# Fitting a nanobody to a helix of mixed polarity

A helix that mixes acidic and hydrophobic side chains poses a chemical problem: a binder must cover the nonpolar surface without stranding carboxylates away from water or hydrogen-bond partners. Here the helix belongs to a STAS/SEC14 domain-containing protein from Winogradskyella, and the binder is a nanobody.

Target sequence: MSAVRYLDLDISEIFLFDNYIIDQIKEGVHVEPYFNDLMQNIIHKYYYNKPFVYITNRVFSDSINPSDYTEIKGINNLIAFAVVTTDKIVNKNTKETHFFNKAYKIFNTIDEAVTWSDDIFLIKQAEINRS

Starting nanobody: EVQLVESGGGLVQTGGSLRLSCTASGSISNSLLIGWYRQVPGTQYELVAGINKDDFPIYEDSVKGRFTISRDNAKNTLYLQMNSLKPEDTGMYYCAGYFRSTKSWSWGQGTQVTVSS

Co-folded model of the target and the binder:
């Protein structure tokens, strides 16, 4: 499945899909867990009024706590947040949790995160449409 | 359209067990996601258990270890084994699936599960 758009930023490469974003952190870059103004503008431009999942692929995730992402509380159409890391220190079998009424989970591969995001999108769609 | 028919609901005491069945008119193996949704009065529909396109089970946290979802593709049937039932498990349980053939969700009529203390 091909990305709808590609954006090359200084610290990451952004792949925009219909229902999810892949934010590929560039090699050797350490970033704090936050959504800066640029990312929030991208979300507003391409995902206005439609649900989406955010996937960040990074080397380090040992300092990521979703509660530290205070910016996501105001992004109502973000329904799930995935971290992909090959960092061996991070527990590979992390349970799905919820922060700011959004699902959160850590994965070892992008393919697992994408499968999870597709599942989350379908699950949420059924709940909304049934209600 | 794929039709889904549930059975197996009823009244059971705390600590008891029930097995829900869902039979489909179309191939159940053609689903991207199929499972059981529960509605508790005054709340939204929530997925209790499901099976995704990779045959991986998904469970709500409150039912992990107590409920087991499975399917028998030859019988075109989805099952939910519910053990160690609690009053909080009371609700209307719906079989629902998103099918590749229709590119849409199909829902059963629901089966009531009531757990008495």
């Amino acid at each position: 499945m091909s990305a709808v758009r590609y954006l090359d930023l200084d610290i990451s490469e952004i792949f925009l899909f219909d229902n999810y974003i892949i934010d590929q952190i560039k090699e050797g870059v350490h970033v704090e867990p936050y959504f800066n103004d640029l990312m929030q503008n991208i979300i507003h431009k391409y995902y206005y009024n439609k649900p989406f999942v955010y996937i960040t692929n990074r080397v380090f995730s040992d300092s990521i706590n979703p509660s530290d992402y205070t910016e996501i509380k105001g992004i109502n159409n973000l329904i799930a947040f995935a971290v992909v890391t090959t960092d061996k220190i991070v527990n590979k079998n992390t349970k799905e949790t919820h922060f700011f009424n959004k699902a959160y989970k850590i994965f070892n591969t992008i393919d697992e995160a994408v499968t999870w995001s597709d599942d989350i999108f379908l699950i949420k769609q059924a709940e909304i449409n049934r209600s | 359209e794929v039709q889904l028919v549930e059975s197996g609901g009823g009244l059971v005491q705390t600590g008891g067990s029930l097995r829900l069945s869902c039979t489909a008119s179309g191939s159940i193996s053609n689903s991207l996601l199929i499972g059981w949704y529960r509605q508790v009065p005054g709340t939204q529909y929530e997925l209790v258990a499901g099976i995704n396109k990779d045959d991986f089970p998904i469970y709500e946290d409150s039912v992990k270890g107590r409920f087991t979802i499975s399917r028998d593709n030859a019988k075109n049937t989805l099952y939910l084994q519910m053990n160690s039932l609690k009053p909080e498990d009371t609700g209307m349980y719906y079989c629902a699936g998103y099918f590749r053939s229709t590119k849409s969700w199909s829902w059963g009529q629901g089966t009531q599960v009531t757990v008495s203390s």

All structures and binding changes below are computed predictions, not measurements. Residues are numbered sequentially along each chain, not by an antibody scheme.

At the start, binder Leu33, Leu47 and Ile58 gather around target Ile123, whose backbone hydrogen-bonds to binder Tyr37. Binder Leu32, Tyr98 and Trp105 cover target Leu122, and binder Asn52 hydrogen-bonds to target Asp119. Each trial modifies the best design so far, called the incumbent.

## Trial 1: D54F

Versus the starting design, D54F is predicted to bind better. Binder Asp54, in CDR2, only grazes target Thr115, whereas Phe54 lies against target Asp111, Glu112 and Thr115. The swap plausibly helps by removing a negative charge near acidic residues while adding packing surface. Other contacts shift too: binder Lys53 reaches target Thr115 and binder Phe56 reaches target Phe107, while binder Leu32 leaves target Leu122. D54F is carried forward.

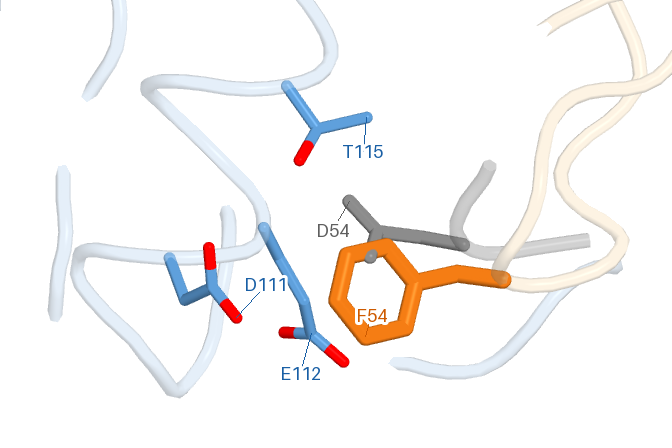
D54F beside target Asp111, Glu112 and Thr115, with the old side chain gray, the new one orange and target residues blue. Here and below, any dashes link polar atoms that lie close in one sampled model; some don't hold up in repeat predictions, and the text doesn't count them.

## Trial 2: L33P

For L33P, we expect binding to be much weaker than the incumbent's. Binder Leu33, in CDR1, rests against target Asp119 and Ile123, and the variant cannot be placed reliably on the target. Proline has less reach and restricts the backbone, so either lost packing or a distorted loop could be responsible. Leu33 stays.

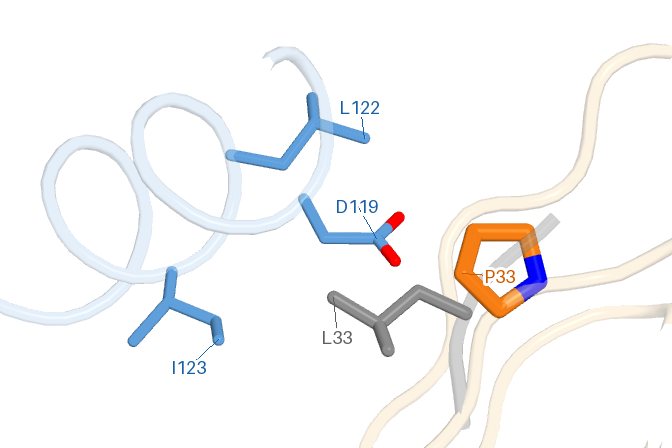
L33P with target Asp119, Leu122 and Ile123.

## Trial 3: K53T+F56L+Y98N

The predicted effect of K53T+F56L+Y98N is to reduce binding relative to the incumbent. In CDR2, Lys53 meets target Thr115, and Phe56 meets target Asn91, Lys92, Phe107 and Glu112. Neither shorter replacement holds a steady contact. In CDR3, Asn98 keeps the tyrosine's contact with target Leu122 and adds a hydrogen bond to target Gln125. The lost packing may outweigh that bond, and the swaps are dropped.

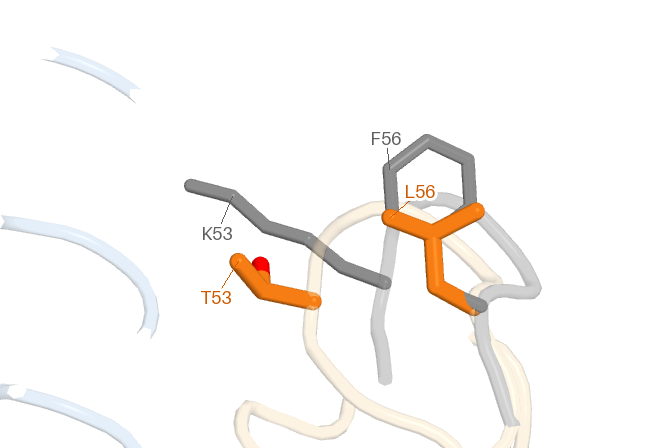
Close-up of the binder swaps F56L and K53T.

## Trial 4: W105Y

Versus the incumbent, W105Y is predicted to bind far worse. Binder Trp105, in CDR3, covers target Leu122 and Ala126 and hydrogen-bonds to the Leu122 backbone. With tyrosine, no dependable arrangement emerges. Its smaller ring and differently placed donor probably cannot do both jobs, so Trp105 remains.

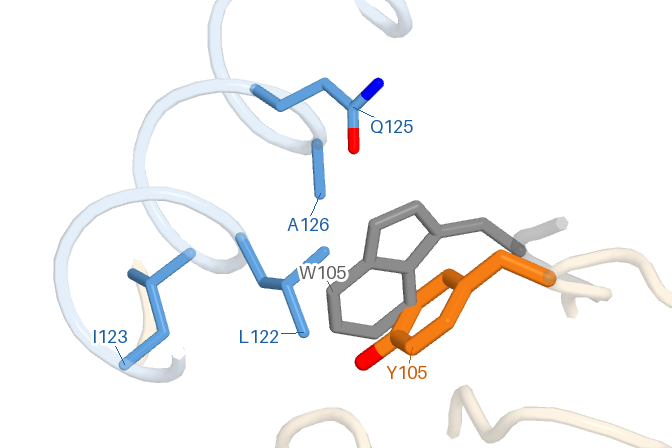
W105Y with target Leu122, Ile123, Gln125 and Ala126.

## Trial 5: K53Y+F56W+W105Y

For K53Y+F56W+W105Y, we expect much weaker binding than the incumbent's. Bulkier residues replace the CDR2 side chains that meet target Thr115 and Phe107, and the new contacts are uncertain. W105Y causes a large predicted loss alone, so we learn only that the other swaps do not rescue it. None is kept.

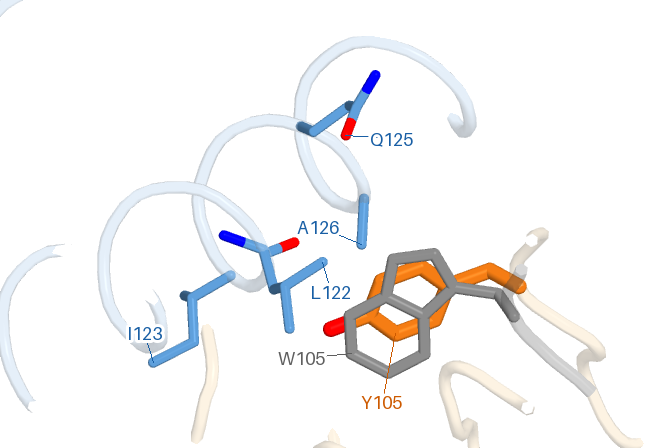
The W105Y swap of this variant near target Leu122, Ile123, Gln125 and Ala126.

## Trial 6: N52L+P57F+Y98T

The modelled effect of N52L+P57F+Y98T is to reduce binding sharply, leaving no trustworthy complex. Leucine cannot reproduce the side-chain hydrogen bond from binder Asn52 to target Asp119. Phenylalanine adds bulk where binder Pro57 skims target Lys92 and Lys105, and threonine removes the binder ring beside target Leu122. Any of these could matter, and the incumbent stands.

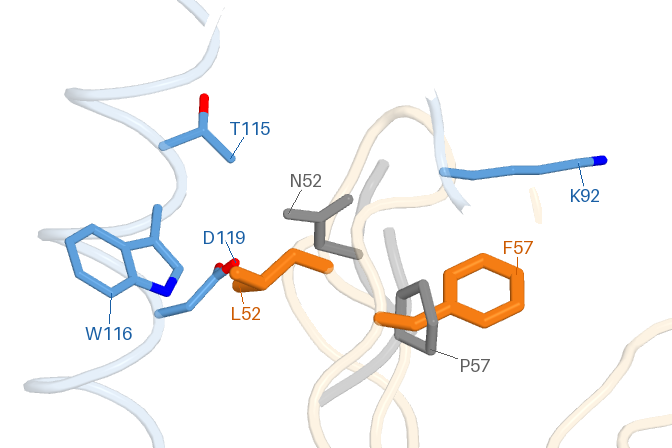
N52L and P57F with target Lys92, Thr115, Trp116 and Asp119.

## Trial 7: L32I+K53L+Y98L

Versus the incumbent, L32I+K53L+Y98L is computed to bind far worse, and its position on the target is unresolved. Binder Leu32 only brushes target Asp119, while binder Lys53 and Tyr98 lean on target Thr115 and Leu122, respectively. The latter swaps are therefore likelier causes, though neither is isolated. The variant is discarded.

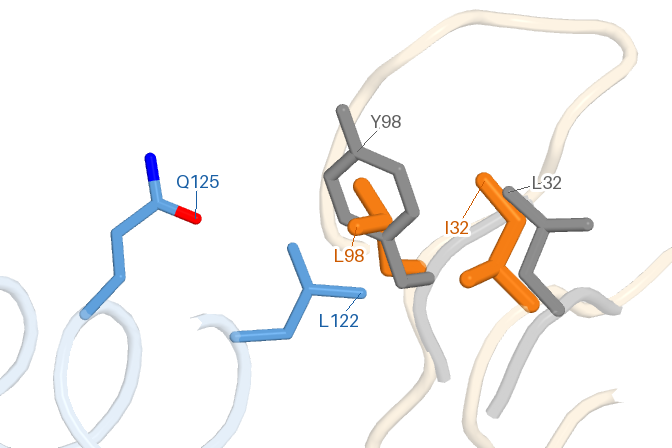
Y98L and L32I with target Leu122 and Gln125.

## Trial 8: L33K+N52M+F56Y

For L33K+N52M+F56Y, expected binding is much weaker than the incumbent's. The swaps put a charge where the binder covers target Ile123, remove the amide bonded to target Asp119, and add a hydroxyl to the ring near target Phe107. The first two seem chemically costly, but without a reliable structure this remains an inference. The incumbent is unchanged.

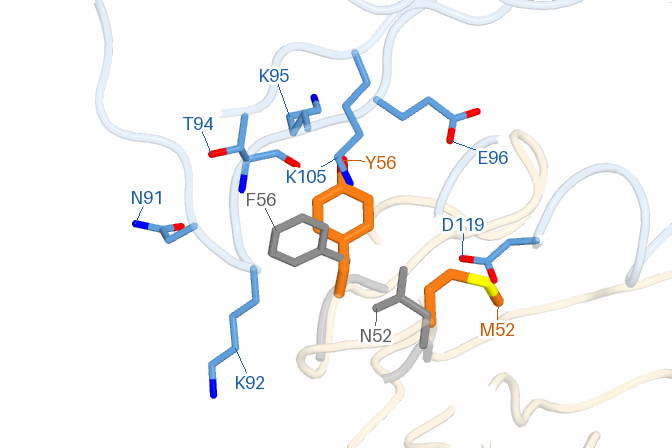
F56Y and N52M with target residues including Asn91, Lys92, Lys105 and Asp119.

## Trial 9: L32M+P57L+Y98F

The predicted effect of L32M+P57L+Y98F is a large loss of binding, with no convincing placement. Binder Leu32 and Pro57 hardly reach the target, and Phe98 retains an aromatic ring where Tyr98 meets target Leu122. The contacts do not explain this result. The swaps are set aside.

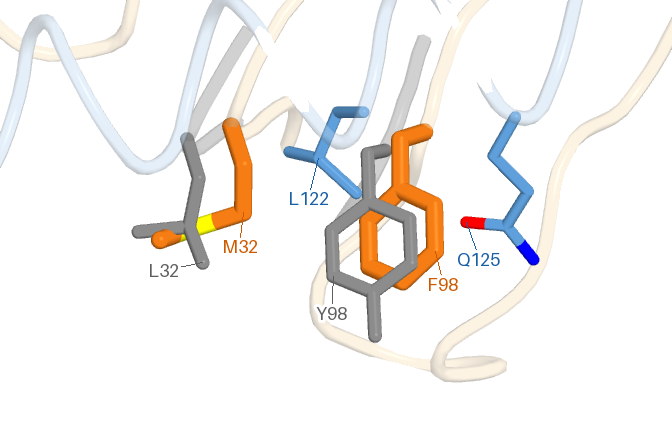
Y98F and L32M with target Leu122 and Gln125.

## Trial 10: K53S

Versus the incumbent, K53S is predicted to bind far worse, and the complex becomes uncertain. Serine probably cannot span the distance that binder Lys53 covers to target Thr115. Threonine also loses that contact in trial 3, although that variant suffers less, so reach may be only part of the explanation. Lys53 is retained.

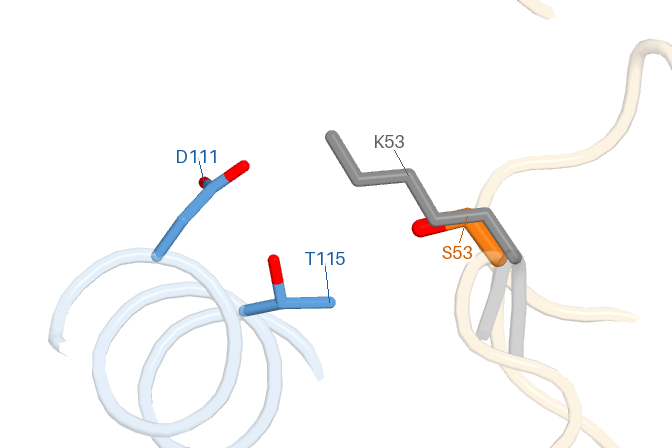
K53S with target Asp111 and Thr115.

## Trial 11: L33F+K53S+F56K

For L33F+K53S+F56K, we expect much weaker binding than the incumbent's, and no clear binding mode appears. L33F enlarges the binder side chain against target Ile123, while F56K trades the ring beside target Phe107 for a charged chain. K53S alone could account for the loss, which obscures their effects. All are dropped.

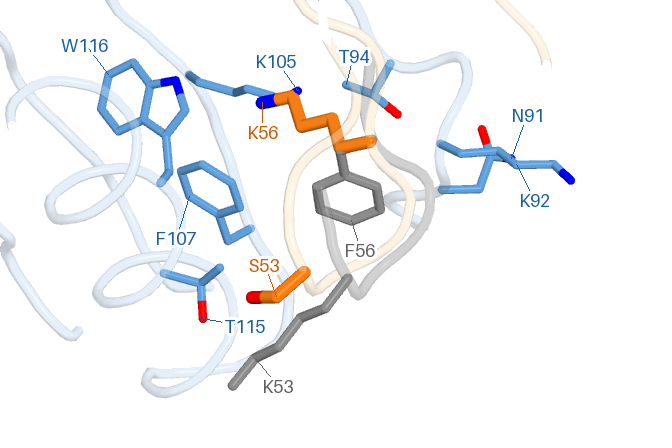
F56K and K53S with target residues including Asn91, Lys92, Phe107 and Thr115.

## Trial 12: F56I+P57L+I58W

The predicted effect of F56I+P57L+I58W is to improve binding over the incumbent. Within CDR2, Ile56 keeps only the contact with target Phe107, and Leu57 has no steady partner. Binder Ile58 touches target Asp119 and Ile123; Trp58 keeps both, extends to target Trp116 and Ile120, and hydrogen-bonds to Asp119.

An indole suits this mixed surface because it joins a broad nonpolar face to an NH donor. That may explain the gain, but the swaps are tested together, and all three enter the new incumbent.

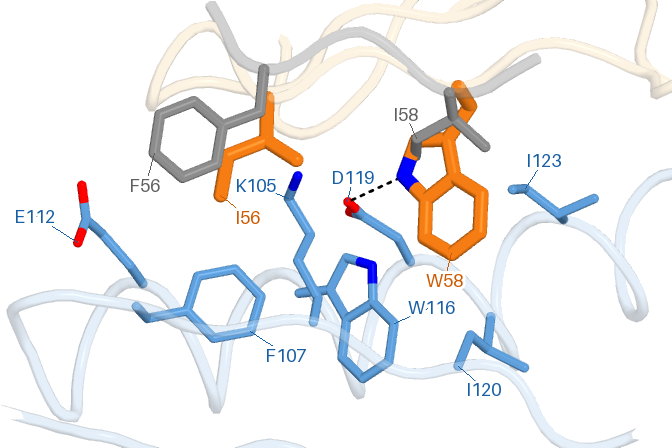
F56I and I58W with target residues including Phe107, Trp116, Asp119, Ile120 and Ile123.

## Trial 13: W58Y

Versus the new incumbent, W58Y is predicted to bind worse. Binder Tyr58 still hydrogen-bonds to target Asp119 and touches target Trp116 and Ile123, but no longer reaches Ile120. Nearby packing also thins, including that of binder Phe54 on target Asp111. Since the hydrogen bond survives, the larger ring's coverage appears to matter. Trp58 stays.

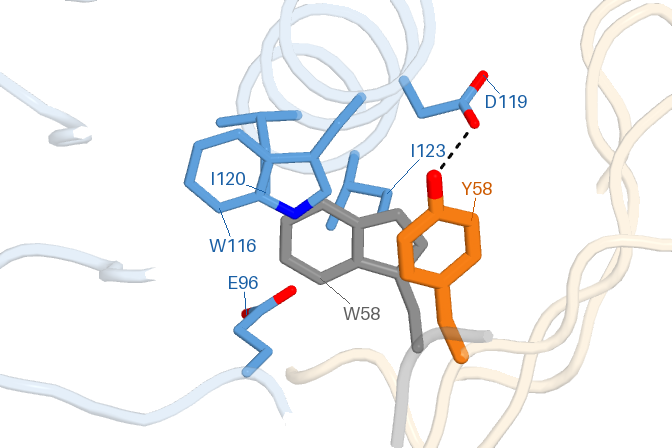
W58Y with target Glu96, Trp116, Asp119, Ile120 and Ile123.

## Trial 14: F54L+Y98A+W105Y

For F54L+Y98A+W105Y, expected binding is far weaker than the incumbent's, with no dependable geometry. Binder Phe54, against target Asp111, Glu112 and Thr115, shrinks along with both CDR3 residues covering target Leu122. Trial 4 suggests that W105Y could suffice for the loss. Nothing is carried forward from this variant.

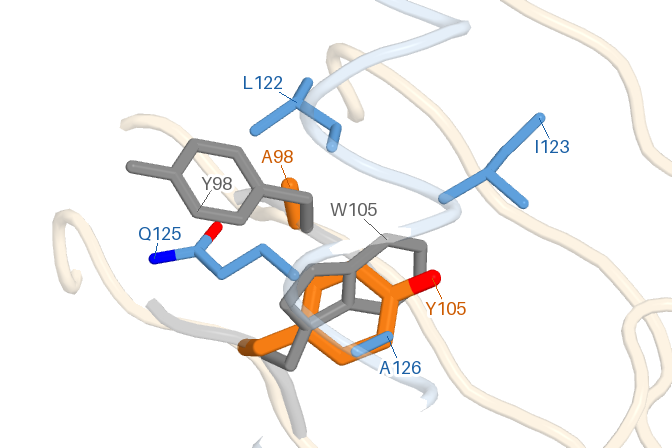
W105Y and Y98A with target Leu122, Ile123, Gln125 and Ala126.

## Trial 15: N52D+I56P+Y98Q

The computed effect of N52D+I56P+Y98Q is to reduce binding greatly, leaving the new contacts unknown. Binder Asp52 would confront target Asp119 with a like charge in place of a donor. Proline may distort CDR2 near target Phe107, and glutamine removes a ring from beside target Leu122. These effects cannot be separated, and the incumbent holds.

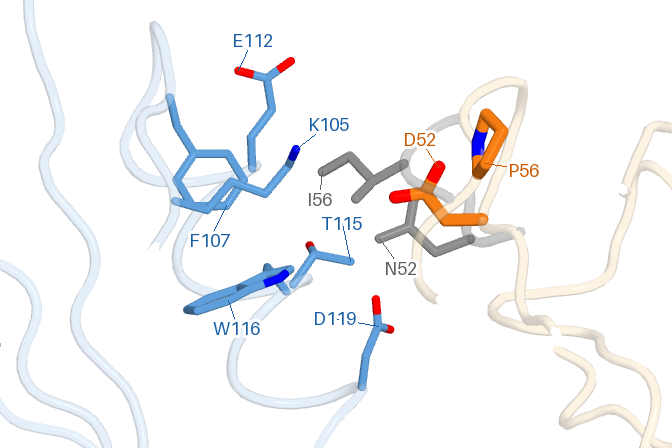
N52D and I56P with target residues including Phe107, Thr115 and Asp119.

## What this target wants from a binder

The best design carries D54F+F56I+P57L+I58W. It is predicted to bind far better than the start, with moderate confidence in the modelled interface.

Final nanobody: EVQLVESGGGLVQTGGSLRLSCTASGSISNSLLIGWYRQVPGTQYELVAGINKFDILWYEDSVKGRFTISRDNAKNTLYLQMNSLKPEDTGMYYCAGYFRSTKSWSWGQGTQVTVSS

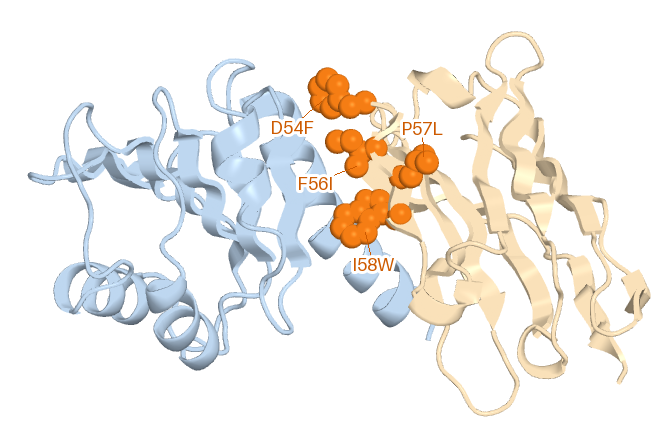
The final complex, with the target pale blue, the binder pale orange and side chains that differ from the start as orange spheres.

The predictions favor aromatic binder residues along the helix: Phe54 at its acidic beginning, Trp58 over target Trp116, Asp119, Ile120 and Ile123, and Trp105 over target Leu122 and Ala126. Both tryptophans combine packing with a hydrogen bond, and tyrosine matches neither.

Single swaps also support keeping the aliphatic binder Leu33 against target Ile123 and the long binder Lys53 against target Thr115. The case for a neutral donor at binder position 52 and tyrosine at 98 rests on combined swaps. Framework Tyr37, Tyr45, Leu47 and Trp107 cover the target from Ile123 to Arg130, but their preferences are untested.

The predictions argue against proline at binder position 33, serine at 53, aspartate at 54 and smaller rings at 58 or 105. They favor broad nonpolar coverage of the helix, with hydrogen-bond donors placed for target Asp119 and the exposed backbone.